Engineer: The binder covers a surface of a DUF4326 domain-containing protein where an alanine-rich helix meets nearby loops and another helix bearing charged side chains.

The target is: MPAAPATAPHRVQLKRIKGWKMPENTVKIDRTTRWGNPFTPAACGSVAAAVANHAAWMKGALAAPDGAVPPSVEEIRGALRGRHLACWCALNGPCHADLMLKIANGR

The starting 69-residue minibinder is: SYYKIILKYYKYLFKNPDMSEEELDNMAGKLYLMGFFIEDDDPELAKKAYELFDKMMERLKEKKKKRKG

Predicted structure:
Amino acid sequence: MPAAPATAPHRVQLKRIKGWKMPENTVKIDRTTRWGNPFTPAACGSVAAAVANHAAWMKGALAAPDGAVPPSVEEIRGALRGRHLACWCALNGPCHADLMLKIANGR
Amino acid sequence: SYYKIILKYYKYLFKNPDMSEEELDNMAGKLYLMGFFIEDDDPELAKKAYELFDKMMERLKEKKKKRKG
Repeated sequence: MPAAPATAPHRVQLKRIKGWKMPENTVKIDRTTRWGNPFTPAACGSVAAAVANHAAWMKGALAAPDGAVPPSVEEIRGALRGRHLACWCALNGPCHADLMLKIANGR
Repeated sequence: SYYKIILKYYKYLFKNPDMSEEELDNMAGKLYLMGFFIEDDDPELAKKAYELFDKMMERLKEKKKKRKG
């Protein structure tokens, strides 16, 4: 069992900069992974709309454009609990990663 | 508390009719997530958060329409 406190799970912004490396204990959750948001800002009209649509999709209230089924709470907890979550979204704005952190690290 | 944050957002929207599209988008997305997070514990407050989200999204749409043409 780890005895020392770890940094609380948080969002990481992916970078396309030469030499940038994924931090330790970090999982990529962009659209190339099963954890991604199938609702793009371009298709939805804004970042807020894409985030709202992702949240609705996660609770079964909205179908994804490609027919994707959202991962279950159990799958999210099993894979993502205690991990930092990396996505392309700007850290000062909203992201589906905010919801995924909450689900992964909740009860 | 989420109530205080949501009330702060309400006041800010009223006081700032010239909010940028980026600021509206950022605040609206955060607001929706707040509503989503509290819905099970306080559905009436969540409803108010979603109503404010709708107002922000309407304003965003109006600003995009003005910029476009």

How do they meet?

Analyst: All structures and binding outcomes here are computed, not measured. The binder's second helix makes most contacts, running from Asp25, beside target Ser46, through Tyr32, Leu33, Phe36 and Phe37 to Glu39, which pairs with target Lys59. Its third helix adds Phe53, Met57 and Lys64.

Engineer: What verdict would you give the binder substitutions Ala28 to Val and Phe36 to Val?

Analyst: Neutral; predicted binding is flat. Val28 settles against target Ala48, while Val36 gives up most of the ring's contact with target Ala55, Lys59 and Leu99. The effects may offset each other. The starting design remains the running best.

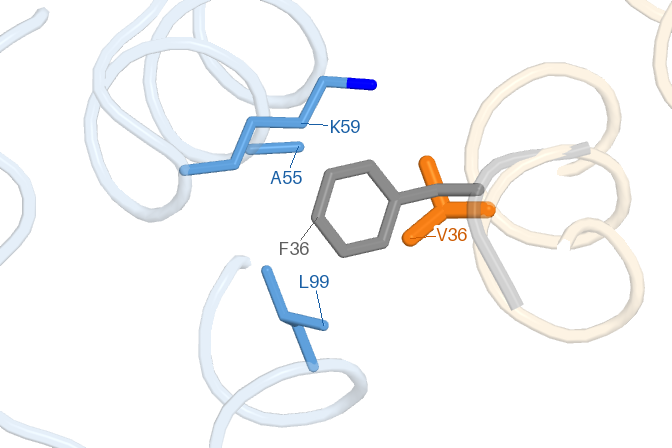
Phe36 to Val, with the old side chain gray, the new one orange, and target Ala55, Lys59 and Leu99 blue. In every panel, a dashed line is a polar contact in that particular model; the text counts only contacts that most of the models share.

Engineer: Does Tyr32 to Glu with Phe37 to Glu reduce affinity?

Analyst: Yes, it sharply reduces predicted affinity, and the binder cannot be placed reliably. Tyr32 originally covers target Ala52 and Ala55, and Phe37 meets target Leu99 and Lys102. Carboxylates probably suit those largely nonpolar contacts poorly.

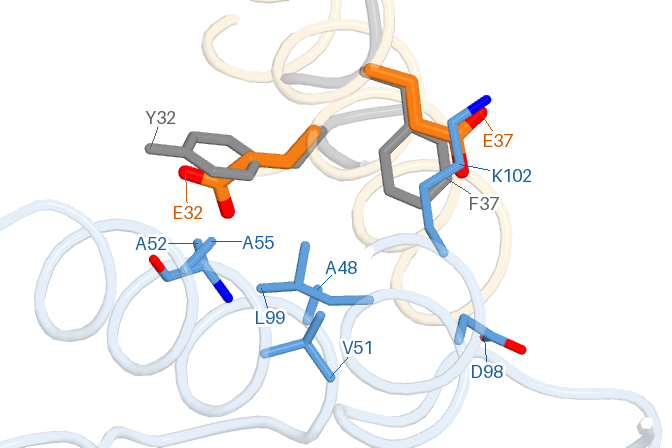
Tyr32 to Glu and Phe37 to Glu, laid onto the earlier pose near target Ala52, Ala55, Leu99 and Lys102.

Engineer: Say we introduce Gly29 to Lys and Lys30 to His. Gain, loss, or no real change?

Analyst: A large predicted loss, with no dependable bound arrangement. Gly29 lies close to target Ala48, Val51 and Pro94, so lysine may not fit. Histidine may also miss Lys30's hydrogen bond to the target's Asn92 backbone.

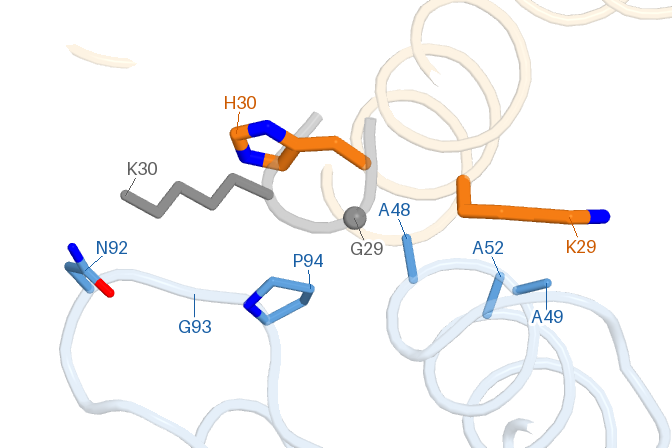
Gly29 to Lys and Lys30 to His near target Ala48, Asn92 and Pro94.

Engineer: What do Leu33 to Ile and Phe36 to Ala do to affinity?

Analyst: Nothing meaningful; modelled affinity holds steady. Ile33 keeps target Val51 and Asp98 and adds Pro94, while Ala36 makes no lasting contact. The ring at binder position 36 again looks dispensable.

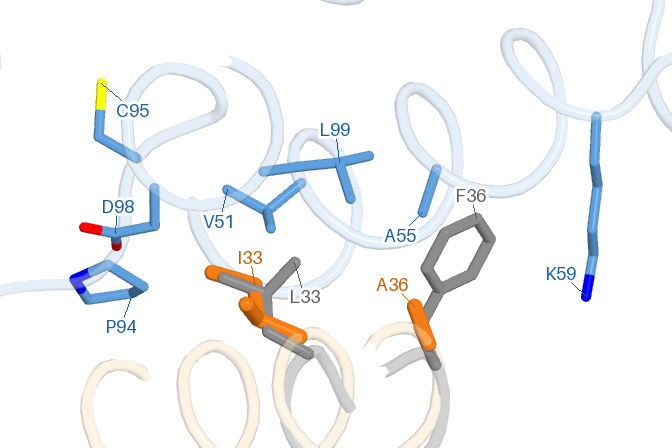
Leu33 to Ile and Phe36 to Ala near target Val51, Ala55, Pro94 and Asp98.

Engineer: Is Tyr32 to Trp with Phe37 to Leu harmful or helpful?

Analyst: Very harmful, the prediction suggests. Trp32 still covers target Ala52 and Ala55; Leu37 loses target Leu99 but adds a backbone hydrogen bond with Lys102. Binder Asp25 loses its hydrogen bond to target Ser46, and binder Met57 leaves target Ala49. These modest shifts hardly explain the drop.

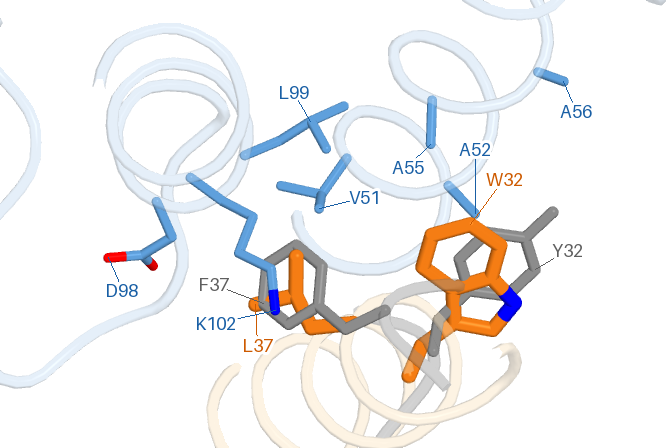
Tyr32 to Trp and Phe37 to Leu near target Ala52, Ala55, Leu99 and Lys102.

Engineer: Is binding enhanced by the Asp25 to Leu, Tyr32 to Thr variant?

Analyst: No, expected binding is greatly diminished, and the binder's placement is uncertain. Asp25 hydrogen-bonds to target Ser46 and the backbone of Val47 and Ala48, where a helix begins. A carboxylate suits the exposed amides there, which leucine cannot satisfy, though Thr32 may also contribute.

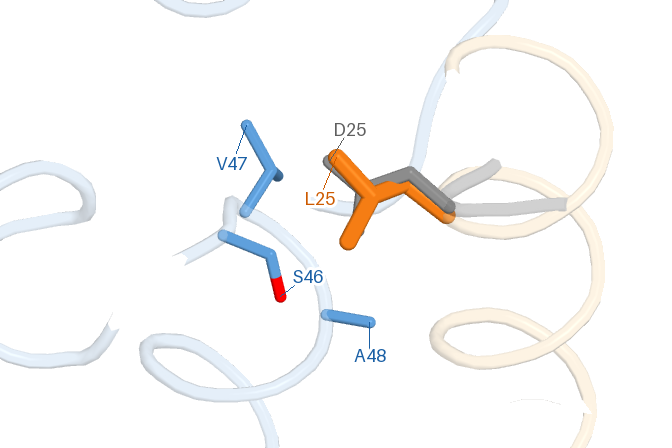
Asp25 to Leu, laid onto the earlier pose beside target Ser46, Val47 and Ala48.

Engineer: Your verdict on Tyr32 to Asp with Phe37 to Leu?

Analyst: Strongly unfavourable; computed binding goes down, and no trustworthy complex emerges. Both rings disappear, and a short, charged aspartate seems a poor cover for the methyl groups of target Ala52 and Ala55.

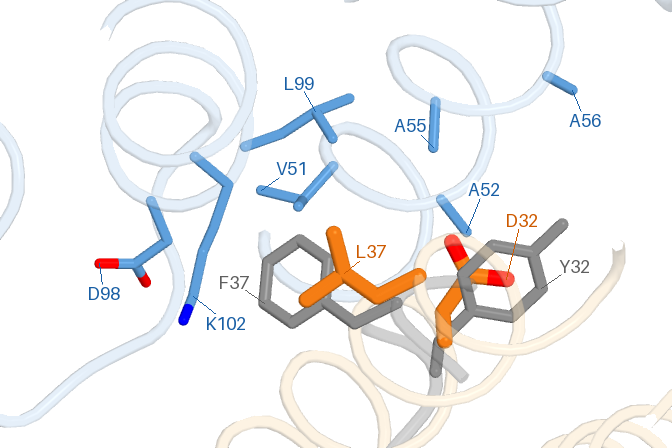
Tyr32 to Asp and Phe37 to Leu near target Ala52, Ala55 and Lys102.

Engineer: Does Tyr2 to Met with Tyr32 to Gln reduce affinity?

Analyst: Yes, predicted affinity falls steeply. Tyr2 only grazes target Lys102, and Met2 makes no stable contact. Gln32 keeps target Ala52 but loses Ala55, while binder Leu33 leaves target Val51. Looser central packing may be responsible.

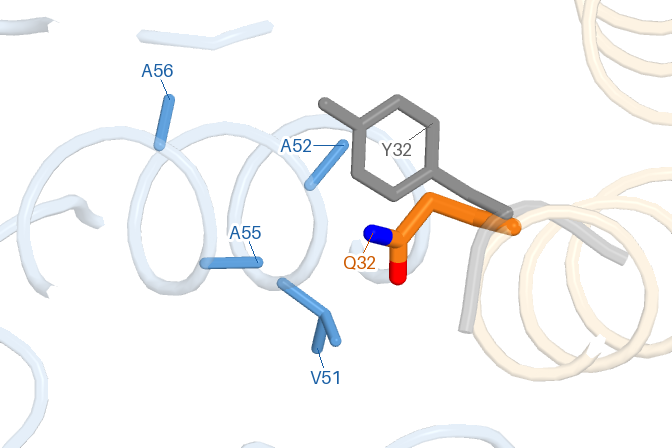
Tyr32 to Gln near target Val51, Ala52 and Ala55.

Engineer: Suppose we make Phe37 to Asp and Met57 to Val. Gain, loss, or no real change?

Analyst: A large modelled loss. Asp37 forms a salt bridge with target Lys102 but loses Leu99, and the shorter Val57 no longer reaches target Ala49. The charge pair apparently cannot repay the lost nonpolar contact.

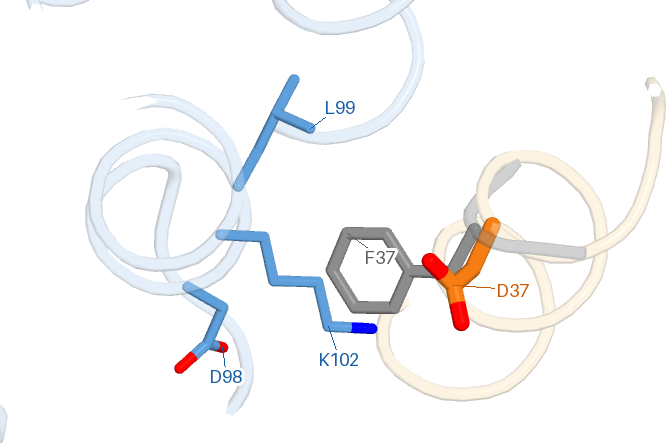
Phe37 to Asp near target Asp98, Leu99 and Lys102.

Engineer: What do Leu33 to Lys and Phe37 to Tyr do to affinity?

Analyst: Predicted affinity holds steady. Lys33 trades packing against target Val51 for a salt bridge with Asp98. Tyr37 keeps a ring against target Lys102 while losing Leu99, suggesting that this leucine contact is not essential.

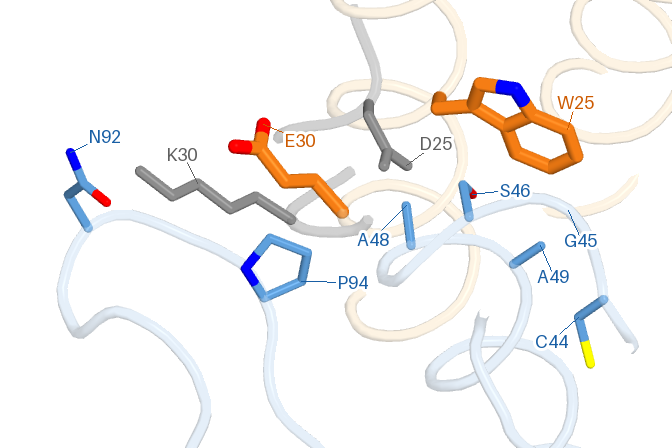
Asp25 to Trp and Lys30 to Glu near target Ser46, Ala48, Asn92 and Pro94.

Engineer: And taking the starting design again, is Asp25 to Trp with Lys30 to Glu harmful or helpful?

Analyst: Very harmful in the prediction, with no reliable placement. Tryptophan lacks the carboxylate that meets the target's Val47 and Ala48 backbone, and glutamate cannot donate lysine's hydrogen bond to target Asn92. Both polar anchors probably fail. The Leu33 to Lys, Phe37 to Tyr variant, by contrast, loses the Asn92 bond but keeps those made by binder Asp25.

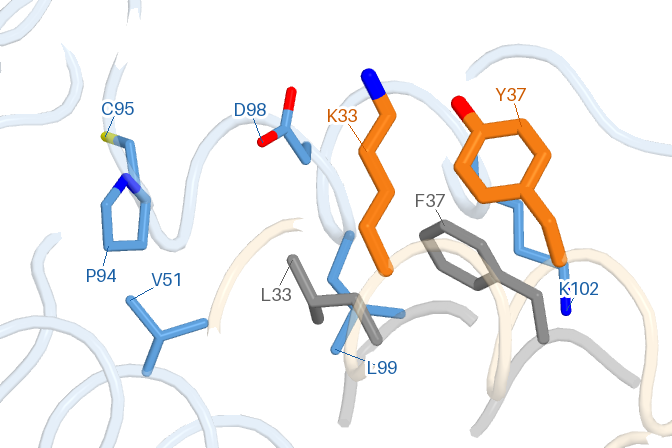
Leu33 to Lys and Phe37 to Tyr near target Val51, Asp98 and Lys102.

Engineer: Is binding enhanced by Leu31 to Ala with Ile38 to Val?

Analyst: Yes, predicted binding is enhanced, and this variant becomes the running best. Neither position steadily touches the target before or after. Elsewhere, binder Leu33 gains target Pro94, and binder Phe53 gains target Ala48. Smaller side chains may let the helices settle differently.

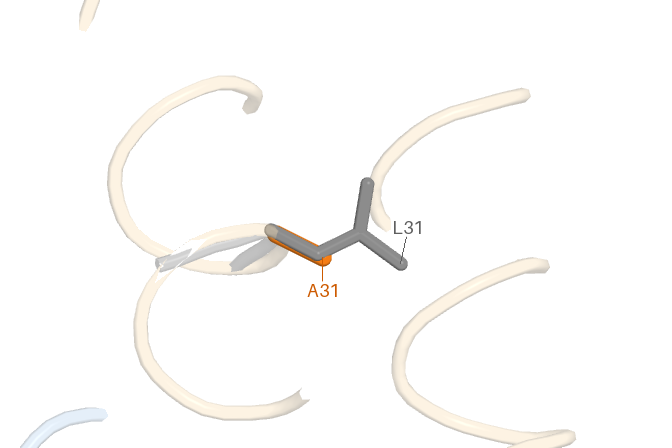
Leu31 to Ala, with no target residue close enough to draw.

Engineer: What verdict would you give adding Phe36 to Glu and Lys64 to Gln?

Analyst: Favourable; computed binding goes up, and both substitutions join the running best. Glu36 keeps target Ala55, gives up Leu99 and forms a salt bridge with Lys59. Gln64 preserves the hydrogen bond to the target's Gly45 backbone. A polar residue may suit the spot beside that lysine, but either substitution could be responsible.

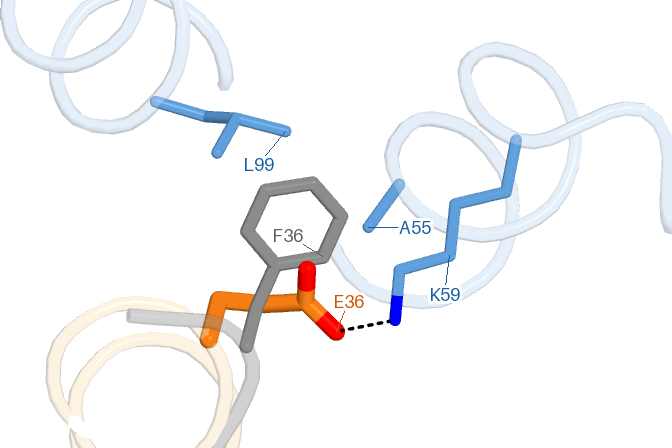
Phe36 to Glu near target Ala55, Lys59 and Leu99.

Engineer: Does Tyr32 to Val with Lys55 to Met reduce the binder's affinity?

Analyst: No, expected affinity stays about the same, and neither is kept. Val32 touches target Ala52 but loses Ala55; binder position 55 stays off the interface. A compact nonpolar residue can apparently replace the tyrosine in this setting.

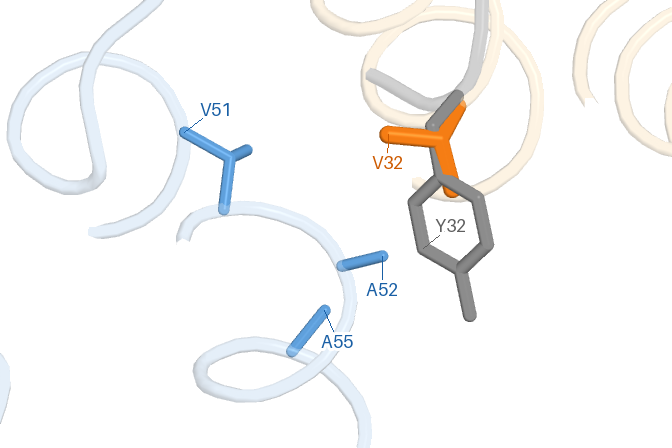
Tyr32 to Val near target Val51, Ala52 and Ala55.

Engineer: Say we introduce Ala31 to Leu and Glu36 to Phe. Gain, loss, or no real change?

Analyst: A predicted loss. Phe36 regains target Leu99 but forfeits the Lys59 salt bridge. Leu31 stays off the target, yet binder Leu33 and Phe53 lose target Pro94 and Ala48, respectively. At least one of Ala31 and Glu36 therefore seems to matter.

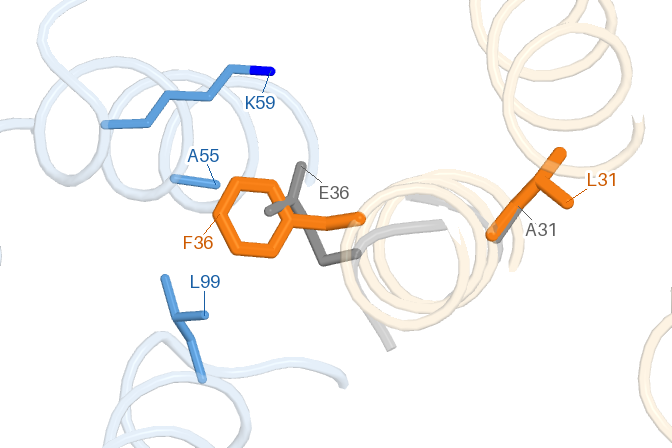
Ala31 to Leu and Glu36 to Phe, with target Ala55, Lys59 and Leu99.

Engineer: What do Asp25 to Glu and Phe37 to Trp do to affinity?

Analyst: They lower modelled affinity. Glu25 keeps the backbone hydrogen bond to target Val47 but loses the one to Ala48. Trp37 retains target Lys102 but loses Asp98, which Phe37 touches in the running best. Either replacement may be too large for its site.

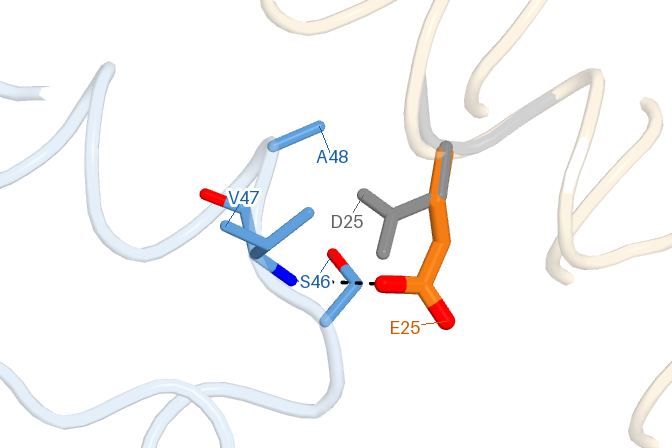
Asp25 to Glu beside target Ser46, Val47 and Ala48.

Engineer: Is Asn26 to Glu with Glu36 to Gln harmful or helpful?

Analyst: Neither, by prediction, so the running best stands. Glu26 loses asparagine's hydrogen bond to the target's Asn92 backbone. Gln36 keeps target Ala55 without the Lys59 salt bridge, so neither lost interaction appears essential.

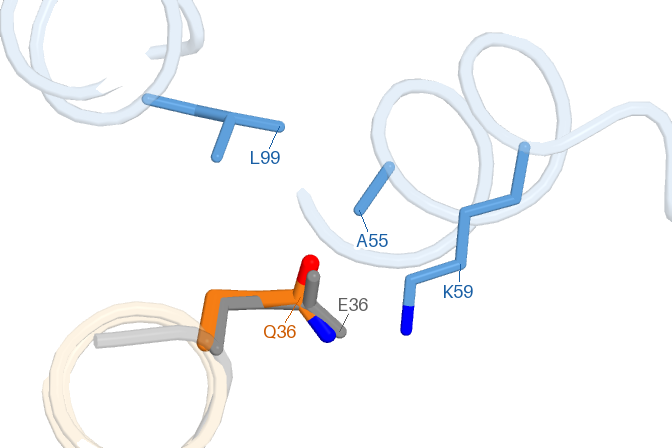
Glu36 to Gln near target Ala55, Lys59 and Leu99.

Engineer: Is binding enhanced by the Lys30 to Arg, Phe53 to Leu variant?

Analyst: No, predicted binding is greatly diminished, with no convincing bound structure. Arginine keeps the charge but may fit the target's Asn92 to Pro94 loop poorly, while leucine may cover target Ala48 and Ala52 less well than the ring.

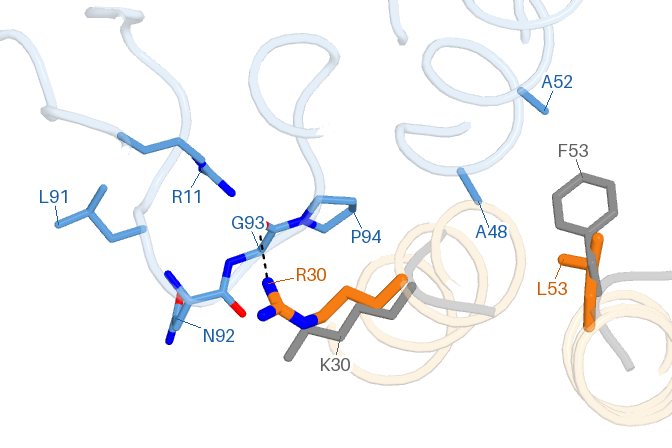
Lys30 to Arg and Phe53 to Leu near target Ala48, Ala52, Asn92 and Pro94.

Engineer: Which design is best overall?

Analyst: The one carrying Leu31 to Ala, Phe36 to Glu, Ile38 to Val and Lys64 to Gln. It is predicted to bind far better than the start, with a confidently modelled interface.

Its sequence is: SYYKIILKYYKYLFKNPDMSEEELDNMAGKAYLMGEFVEDDDPELAKKAYELFDKMMERLKEKQKKRKG

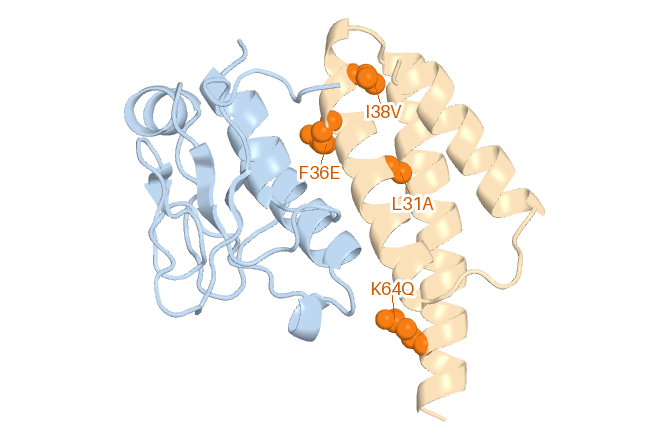
The final complex, with the target pale blue, the binder pale orange and the substituted side chains as orange spheres.

Engineer: What does this target want from a binder?

Analyst: The predictions favour two polar anchors: binder Asp25 at the start of the target's alanine-rich helix, and binder Lys30 against the target's Asn92 loop. They also favour nonpolar cover over that helix from binder Tyr32, Leu33 and Phe53, and a phenylalanine or tyrosine at binder position 37 against target Lys102.

Binder position 33 tolerates isoleucine or lysine. Position 36 is permissive, with glutamate or glutamine serving well near target Lys59, and Gln64 can hold the target's Gly45 backbone. Away from the interface, the smaller binder pair Ala31 and Val38 is favoured.

The predictions discourage replacing either anchor, crowding binder Gly29, shrinking Phe53, or putting acids or tryptophan at 32 or 37. Glutamine or threonine at 32 and leucine at 37 also fare poorly. Because the substitutions come in pairs, each single-position preference remains an inference.